Biochemist: A serine that normally carries the phosphopantetheine arm of acyl carrier protein sits at one end of this site. Our target is the Luteimonas protein, and our binder is a nanobody.

Target: MENSAILRRLTEMLQERVGSTDIPITAQTRLQELGIDSIIQVDIMLDLESELDFTFKSMSLPKDPTVEQIVALIQDAMAGGQTA

Starting nanobody: QVQLQESGGGLVQAGGSLRLSCAASGSISGITAMGWYRQAPGKQRELVAVILGGEILYADSVKGRFTISRDNAKNTVYLQMDSLRPEDTAVYYCNAWSSGPRPQRYWGQGTQVTVSS

Here is the predicted structure of the unmutated complex.
Amino acid sequence: MENSAILRRLTEMLQERVGSTDIPITAQTRLQELGIDSIIQVDIMLDLESELDFTFKSMSLPKDPTVEQIVALIQDAMAGGQTA
Amino acid sequence: QVQLQESGGGLVQAGGSLRLSCAASGSISGITAMGWYRQAPGKQRELVAVILGGEILYADSVKGRFTISRDNAKNTVYLQMDSLRPEDTAVYYCNAWSSGPRPQRYWGQGTQVTVSS
Repeated sequence: MENSAILRRLTEMLQERVGSTDIPITAQTRLQELGIDSIIQVDIMLDLESELDFTFKSMSLPKDPTVEQIVALIQDAMAGGQTA
Repeated sequence: QVQLQESGGGLVQAGGSLRLSCAASGSISGITAMGWYRQAPGKQRELVAVILGGEILYADSVKGRFTISRDNAKNTVYLQMDSLRPEDTAVYYCNAWSSGPRPQRYWGQGTQVTVSS
């Protein structure tokens, strides 16, 4: 799966939780800036696993992660589990 | 395959308590997380409590009122719901995440919790 597709889907999920479009969501946006707490973060990660058919290597994210850090974790997990 | 069986729902007055149970059976060795979702009419399903690799997380709306616990010998998770409010009214679903041969969620049938004022 391409990096841009993962970023797009993650951004959509974050937008749904925030509800407002006043806060720009970019690759450098931190989840805490959006008011997303730990359980919402876990919920998003578990939804991504089932939707994109992969398993995170760890559900322990870096403290206060950016969007691009999460995308990188997804790509890393998919590279370890993906097949051509 | 994993089968999940919920029990413990019902009608209760505001301020009351209920305890939900979810027993897992089948190919349970791959389960990495178990938790409870709820869905009220016209609203999105939301995760309210989860046990993930020994860590426990709660939604802010239920912290201090709900307690998730696990009995490993029975492969059962519980949700103790205290100080119930009308806004807790929903169908509560048990969910398990399994890494299996492919990552997969398993859902229970759901149990109705109705909190009357």

Numbering runs sequentially along each chain, rather than by an antibody scheme. How do they meet?

Structural biologist: Every structure and binding outcome here is computed, and none comes from an assay. That serine, the target's Ser38, begins a helix bearing hydrophobic Ile39, Val42 and Leu46 beside acidic Asp43, Asp47 and Glu49. The binder's framework and CDR2 cover the serine end, while CDR3 reaches the far end and the following loop.

Biochemist: Does Tyr58→Leu make the binder stickier?

Structural biologist: No, it is predicted to be about equally sticky. Either side chain at this CDR2 position only grazes the target's Ile39, so the ring seems to contribute little. The starting design remains the running best.

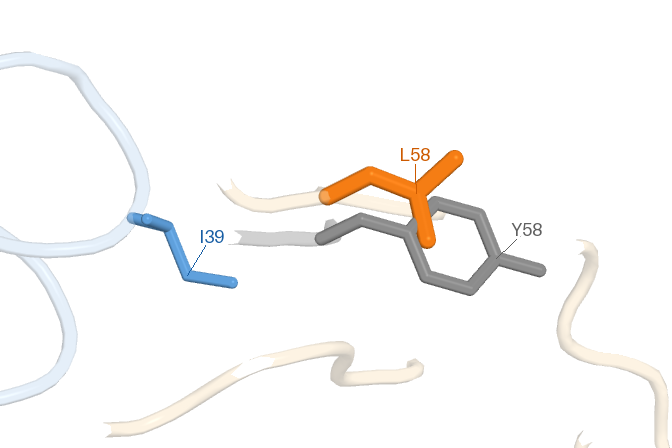
Tyr58→Leu beside Ile39, with the old side chain gray, the new one orange and target residues blue. Throughout, dashed lines are the polar contacts of just the one model drawn; some don't hold up in repeat predictions, and the text doesn't count them.

Biochemist: Tell me whether Leu57→Gly + Tyr58→Ser + Arg105→Lys improves affinity.

Structural biologist: No, predicted affinity drops. Leu57 in CDR2 rests on the target's Ser38, Ile39 and Val42, and glycine has no side chain to replace it. Lysine keeps the charge with which CDR3's Arg105 pairs with the target's Asp47. No reliable pose emerges, so the cause stays open.

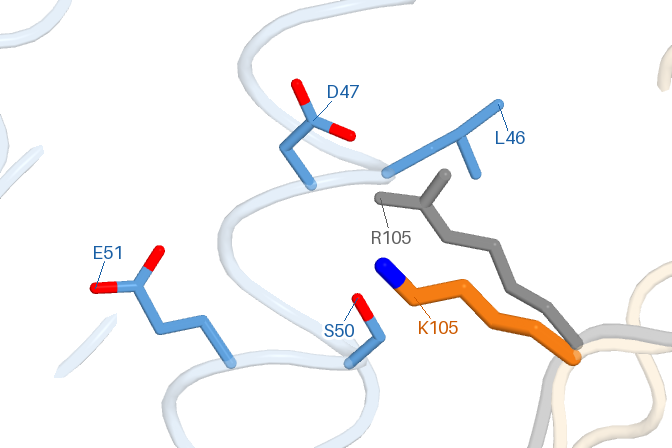
Arg105→Lys overlaid on the earlier pose, near target Leu46, Asp47, Ser50 and Glu51.

Biochemist: Suppose someone swaps in Trp97→Glu + Arg102→Pro + Arg105→Asn. Is that an upgrade?

Structural biologist: No, a large predicted downgrade, with no dependable placement. These CDR3 mutations remove the ring lying on the target's Leu46 and the arginines paired with its Asp53 and Asp47. Adding glutamate against an acidic surface probably compounds the loss.

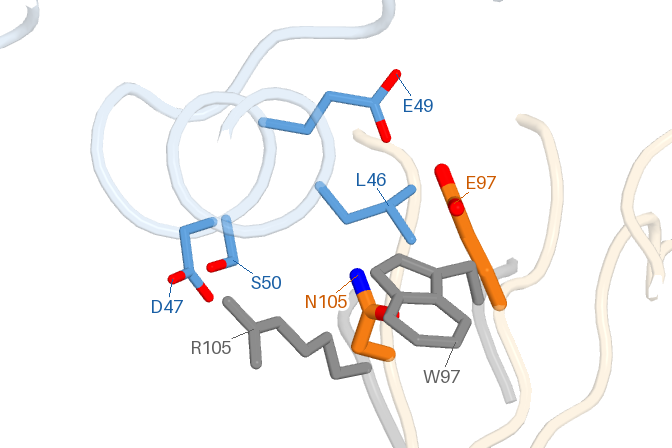
Arg105→Asn and Trp97→Glu overlaid on the earlier pose, near target Leu46, Asp47, Glu49 and Ser50.

Biochemist: Does Leu52→Phe + Arg102→Glu + Arg105→Ser leave affinity intact?

Structural biologist: No, modelled affinity falls steeply, and the binding geometry is uncertain. The arginine salt bridges go, and Glu102 may repel the target's Asp53. Phenylalanine also adds bulk where CDR2's Leu52 meets the target's Val42 and Met59, though its share cannot be separated.

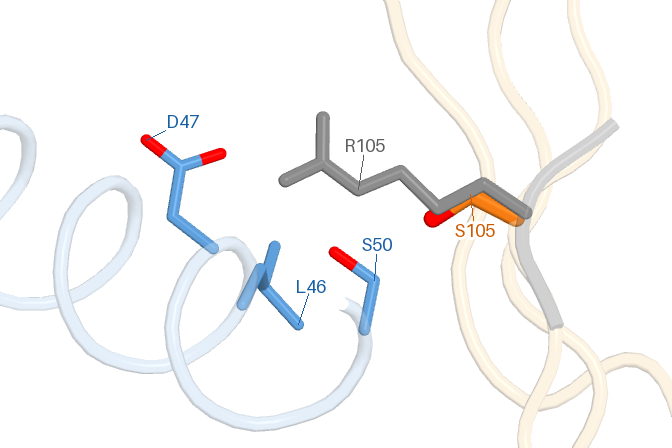
Arg105→Ser overlaid on the earlier pose, near target Leu46, Asp47 and Ser50.

Biochemist: What do you anticipate from Arg105→Leu alone?

Structural biologist: A predicted decline. Leucine can neither pair with the target's Asp47 nor hydrogen-bond to it. The complex is unresolved, but this isolated mutation suggests that the acid needs a polar partner.

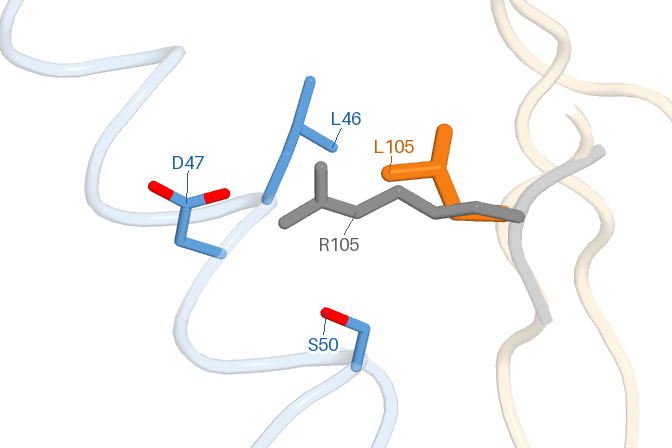
Arg105→Leu overlaid on the earlier pose, near target Leu46, Asp47 and Ser50.

Biochemist: Does Leu57→Ile + Tyr58→Arg + Arg105→Gly bind more strongly than the running best?

Structural biologist: No, computed binding weakens greatly, without a trustworthy pose. Isoleucine stays hydrophobic, but Arg58 puts a charge near the target's Ile39, and glycine leaves the target's Asp47 unpartnered. Any of these could contribute.

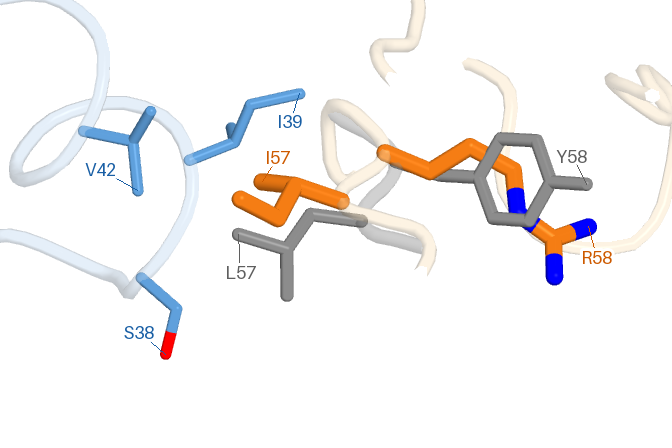
Leu57→Ile and Tyr58→Arg overlaid on the earlier pose, near target Ser38, Ile39 and Val42.

Biochemist: Is the binder stickier with Trp97→Tyr + Pro103→Ile + Arg105→Ile?

Structural biologist: No, it is predicted to be less sticky, and its placement is unclear. Tyrosine keeps an aromatic ring, but CDR3 loses the rigid proline lying against the target's Asp53 and Phe54. Position 105 again turns hydrophobic, which may be explanation enough.

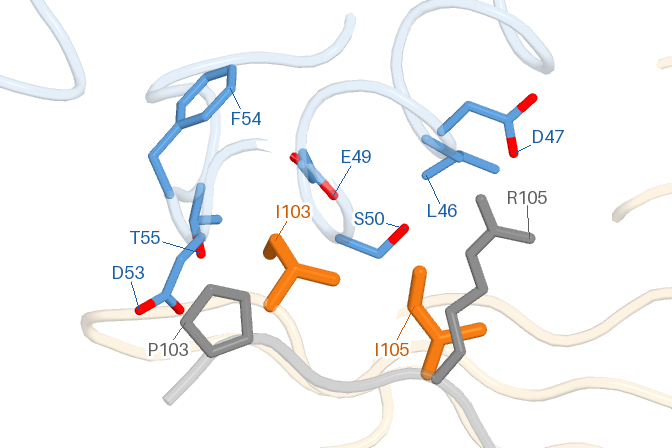
Pro103→Ile and Arg105→Ile overlaid on the earlier pose, near target Leu46, Asp47, Asp53 and Phe54.

Biochemist: Does affinity improve with Leu52→Ile + Trp97→Tyr + Gly100→Pro?

Structural biologist: Yes, predicted affinity improves, making this the running best. Ile52 keeps the target's Val42 and trades Met59 for Leu46. Tyr97 still covers Leu46, and now also lies against the target's Glu49 and hydrogen-bonds to it. Pro100 makes no lasting contact but may stiffen CDR3. The binder's Arg105 adds packing on Leu46 and a hydrogen bond to the target's Asp43 backbone. No single mutation can take the credit.

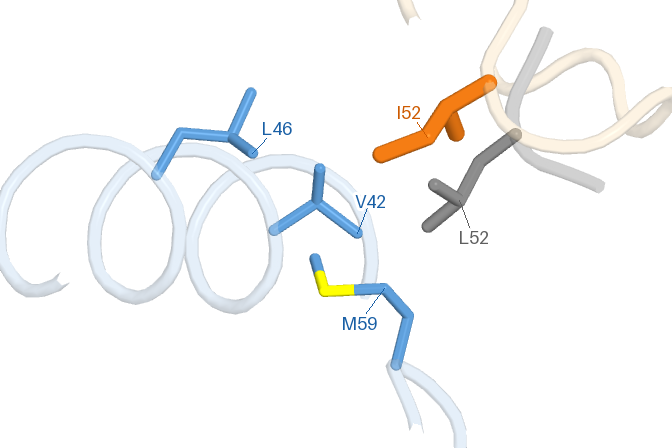
Leu52→Ile near target Val42, Leu46 and Met59.

Biochemist: On that background, would Pro101→Leu be an upgrade?

Structural biologist: No, more of a wash in the predictions. This CDR3 proline has no persistent contact, and leucine only brushes the target's Asp53. The binder's Pro100 settles against the target's Thr55, to no evident benefit, so Pro101 stays.

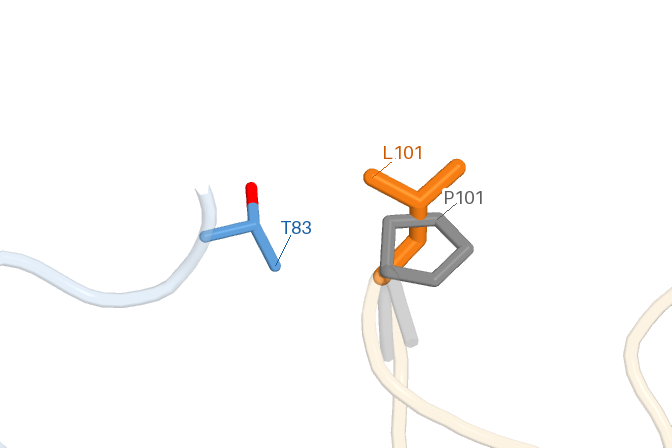
Pro101→Leu with target Thr83.

Biochemist: Is affinity intact after Leu57→Met?

Structural biologist: Yes, modelled affinity is intact. Leucine here covers the target's Ile39 and Val42, and methionine does likewise while also reaching Ser38. Either flexible hydrophobic chain seems adequate, and the running best keeps leucine.

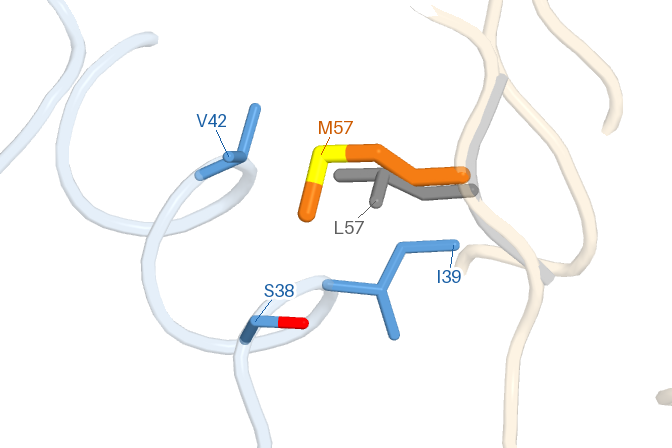
Leu57→Met against target Ser38, Ile39 and Val42.

Biochemist: What would you expect from Val50→Arg + Tyr58→Thr + Arg105→Ala?

Structural biologist: A large predicted decline, with no settled pose. CDR2's small Val50, at the edge of the target's Ile39, becomes long and charged. Alanine also gives up Arg105's packing on the target's Leu46 and its salt bridges, by now to both Asp43 and Asp47. Either change could be costly.

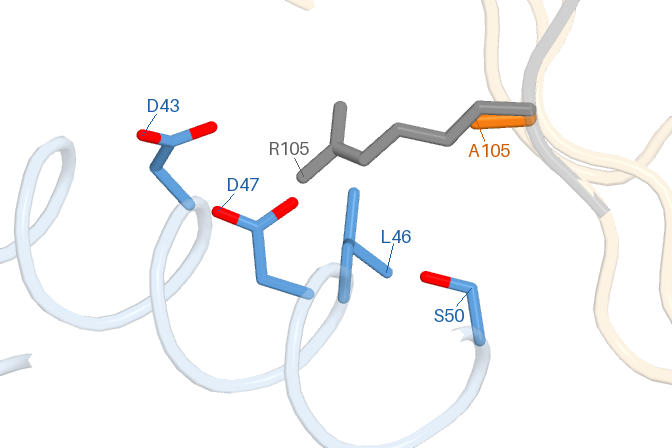
Arg105→Ala overlaid on the earlier pose, near target Asp43, Leu46, Asp47 and Ser50.

Biochemist: Does Leu57→Asn + Tyr58→Phe + Pro103→Leu bring stronger binding?

Structural biologist: No, predicted binding is much weaker, and the arrangement is doubtful. Polar asparagine is probably a poor cover for the target's Ile39 and Val42. Replacing Pro103, which now rests on the target's Glu49, may also loosen CDR3.

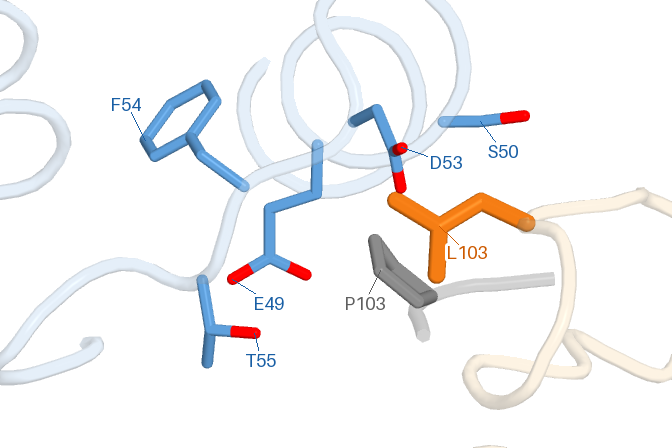
Pro103→Leu near target Glu49, Ser50, Asp53, Phe54 and Thr55.

Biochemist: Does Arg105→His make it stickier?

Structural biologist: Yes, it is predicted to be stickier, and becomes the running best. Histidine gives up the target's Asp43 but keeps Leu46 and replaces the Asp47 salt bridge with a hydrogen bond. The binder's Tyr97 loses its packing on Glu49 but gains a hydrogen bond to the Leu46 backbone, while Pro103's backbone bonds to the target's Ser50. A compact polar ring may let CDR3 seat better, so a full positive charge seems dispensable here.

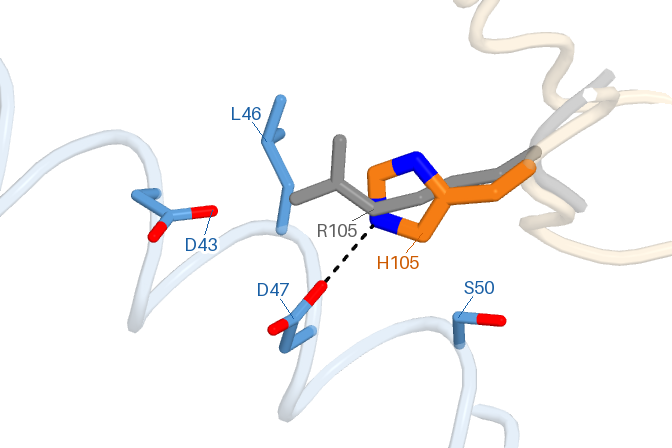
Arg105→His near target Asp43, Leu46, Asp47 and Ser50.

Biochemist: Tell me whether Leu57→Phe + Tyr58→Trp + Tyr97→Asn raises affinity.

Structural biologist: No, computed affinity drops. Phe57 keeps the target's Val42 but loses Ile39, which Trp58 merely skims. Asn97 hardly reaches the target's Leu46 and Glu49, forfeiting tyrosine's packing and hydrogen bonds. New contact between the binder's Pro103 and the target's Asp53 apparently cannot compensate.

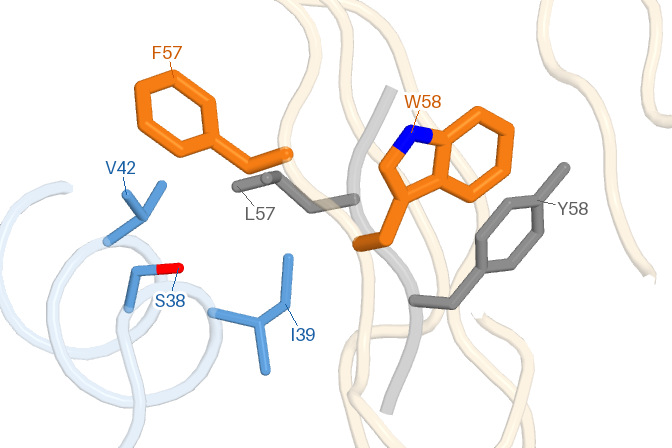
Leu57→Phe and Tyr58→Trp near target Ser38, Ile39 and Val42.

Biochemist: Suppose Ile52→Glu + Arg102→His + His105→Ile goes in. Is that an upgrade?

Structural biologist: No, a severe predicted downgrade, without a credible pose. Glutamate puts a charge where Ile52 meets the target's Leu46, His102 shortens the reach toward its Asp53, and Ile105 cannot hydrogen-bond to its Asp47. Each is a plausible liability.

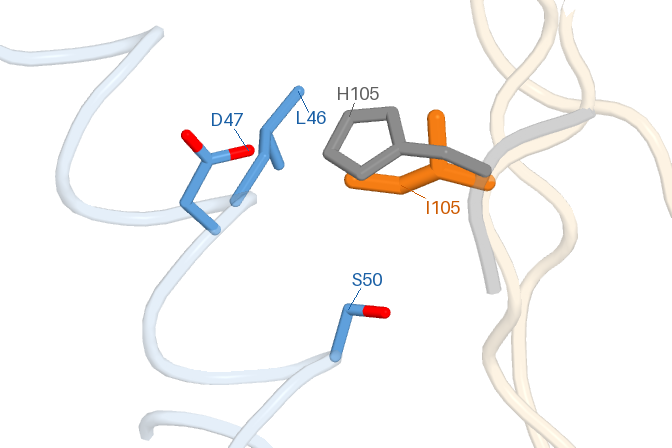
His105→Ile overlaid on the earlier pose, near target Leu46, Asp47 and Ser50.

Biochemist: Does Gly30→Ser + Met34→Leu + Ser99→Arg leave affinity intact?

Structural biologist: Predicted affinity actually increases, and all three carry forward. CDR3's Ser99 has no steady partner, whereas arginine forms a salt bridge with the target's Glu49 and lies along Thr55 and Met59. The binder's Pro103 loses its hydrogen bond to Ser50. Arg99 is the likeliest contributor, although the CDR1 mutations, which make no sustained target contact, could act indirectly.

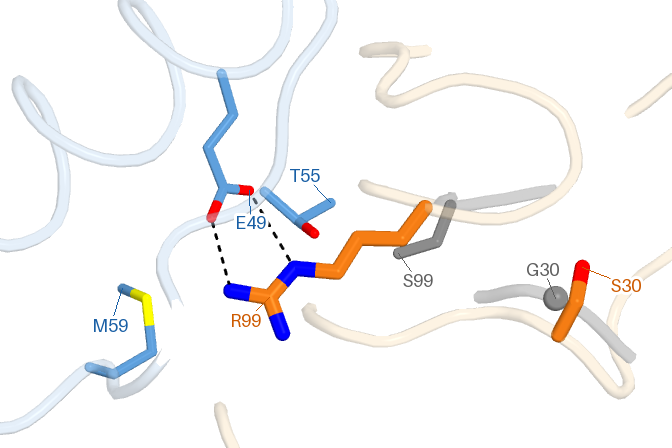
Ser99→Arg and Gly30→Ser, with target Glu49, Thr55 and Met59.

Biochemist: Which design is best overall?

Structural biologist: That last one, carrying Gly30→Ser + Met34→Leu + Leu52→Ile + Trp97→Tyr + Ser99→Arg + Gly100→Pro + Arg105→His. It is predicted to bind far better than the start, with moderate confidence in the interface.

Final nanobody: QVQLQESGGGLVQAGGSLRLSCAASGSISSITALGWYRQAPGKQRELVAVIIGGEILYADSVKGRFTISRDNAKNTVYLQMDSLRPEDTAVYYCNAYSRPPRPQHYWGQGTQVTVSS

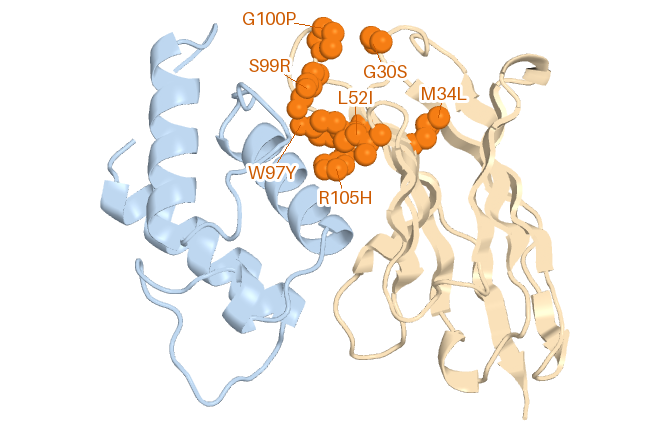
The whole final complex, target pale blue and binder pale orange, with side chains that differ from the start as orange spheres.

Biochemist: What does this target want from a binder?

Structural biologist: The predictions favor hydrophobic cover for the target's Ile39, Val42 and Leu46, supplied by the binder's Leu47, Val50, Ile52 and leucine or methionine at 57. The neighboring target acids suit polar partners: Tyr37 for Asp43, His105 for Asp47, Tyr97 and Arg99 for Glu49, and Arg102 for Asp53. The rings at 97 and 105 do double duty, covering Leu46 while forming hydrogen bonds, and Pro103 rests on the helix end. Binder positions 58 and 101 tolerate leucine without gain.

The clearest thing to avoid is a purely hydrophobic residue at 105. Designs with acids at 52, 97 or 102, or with glycine or asparagine at 57, also fare poorly in the predictions, though those mutations never appear alone.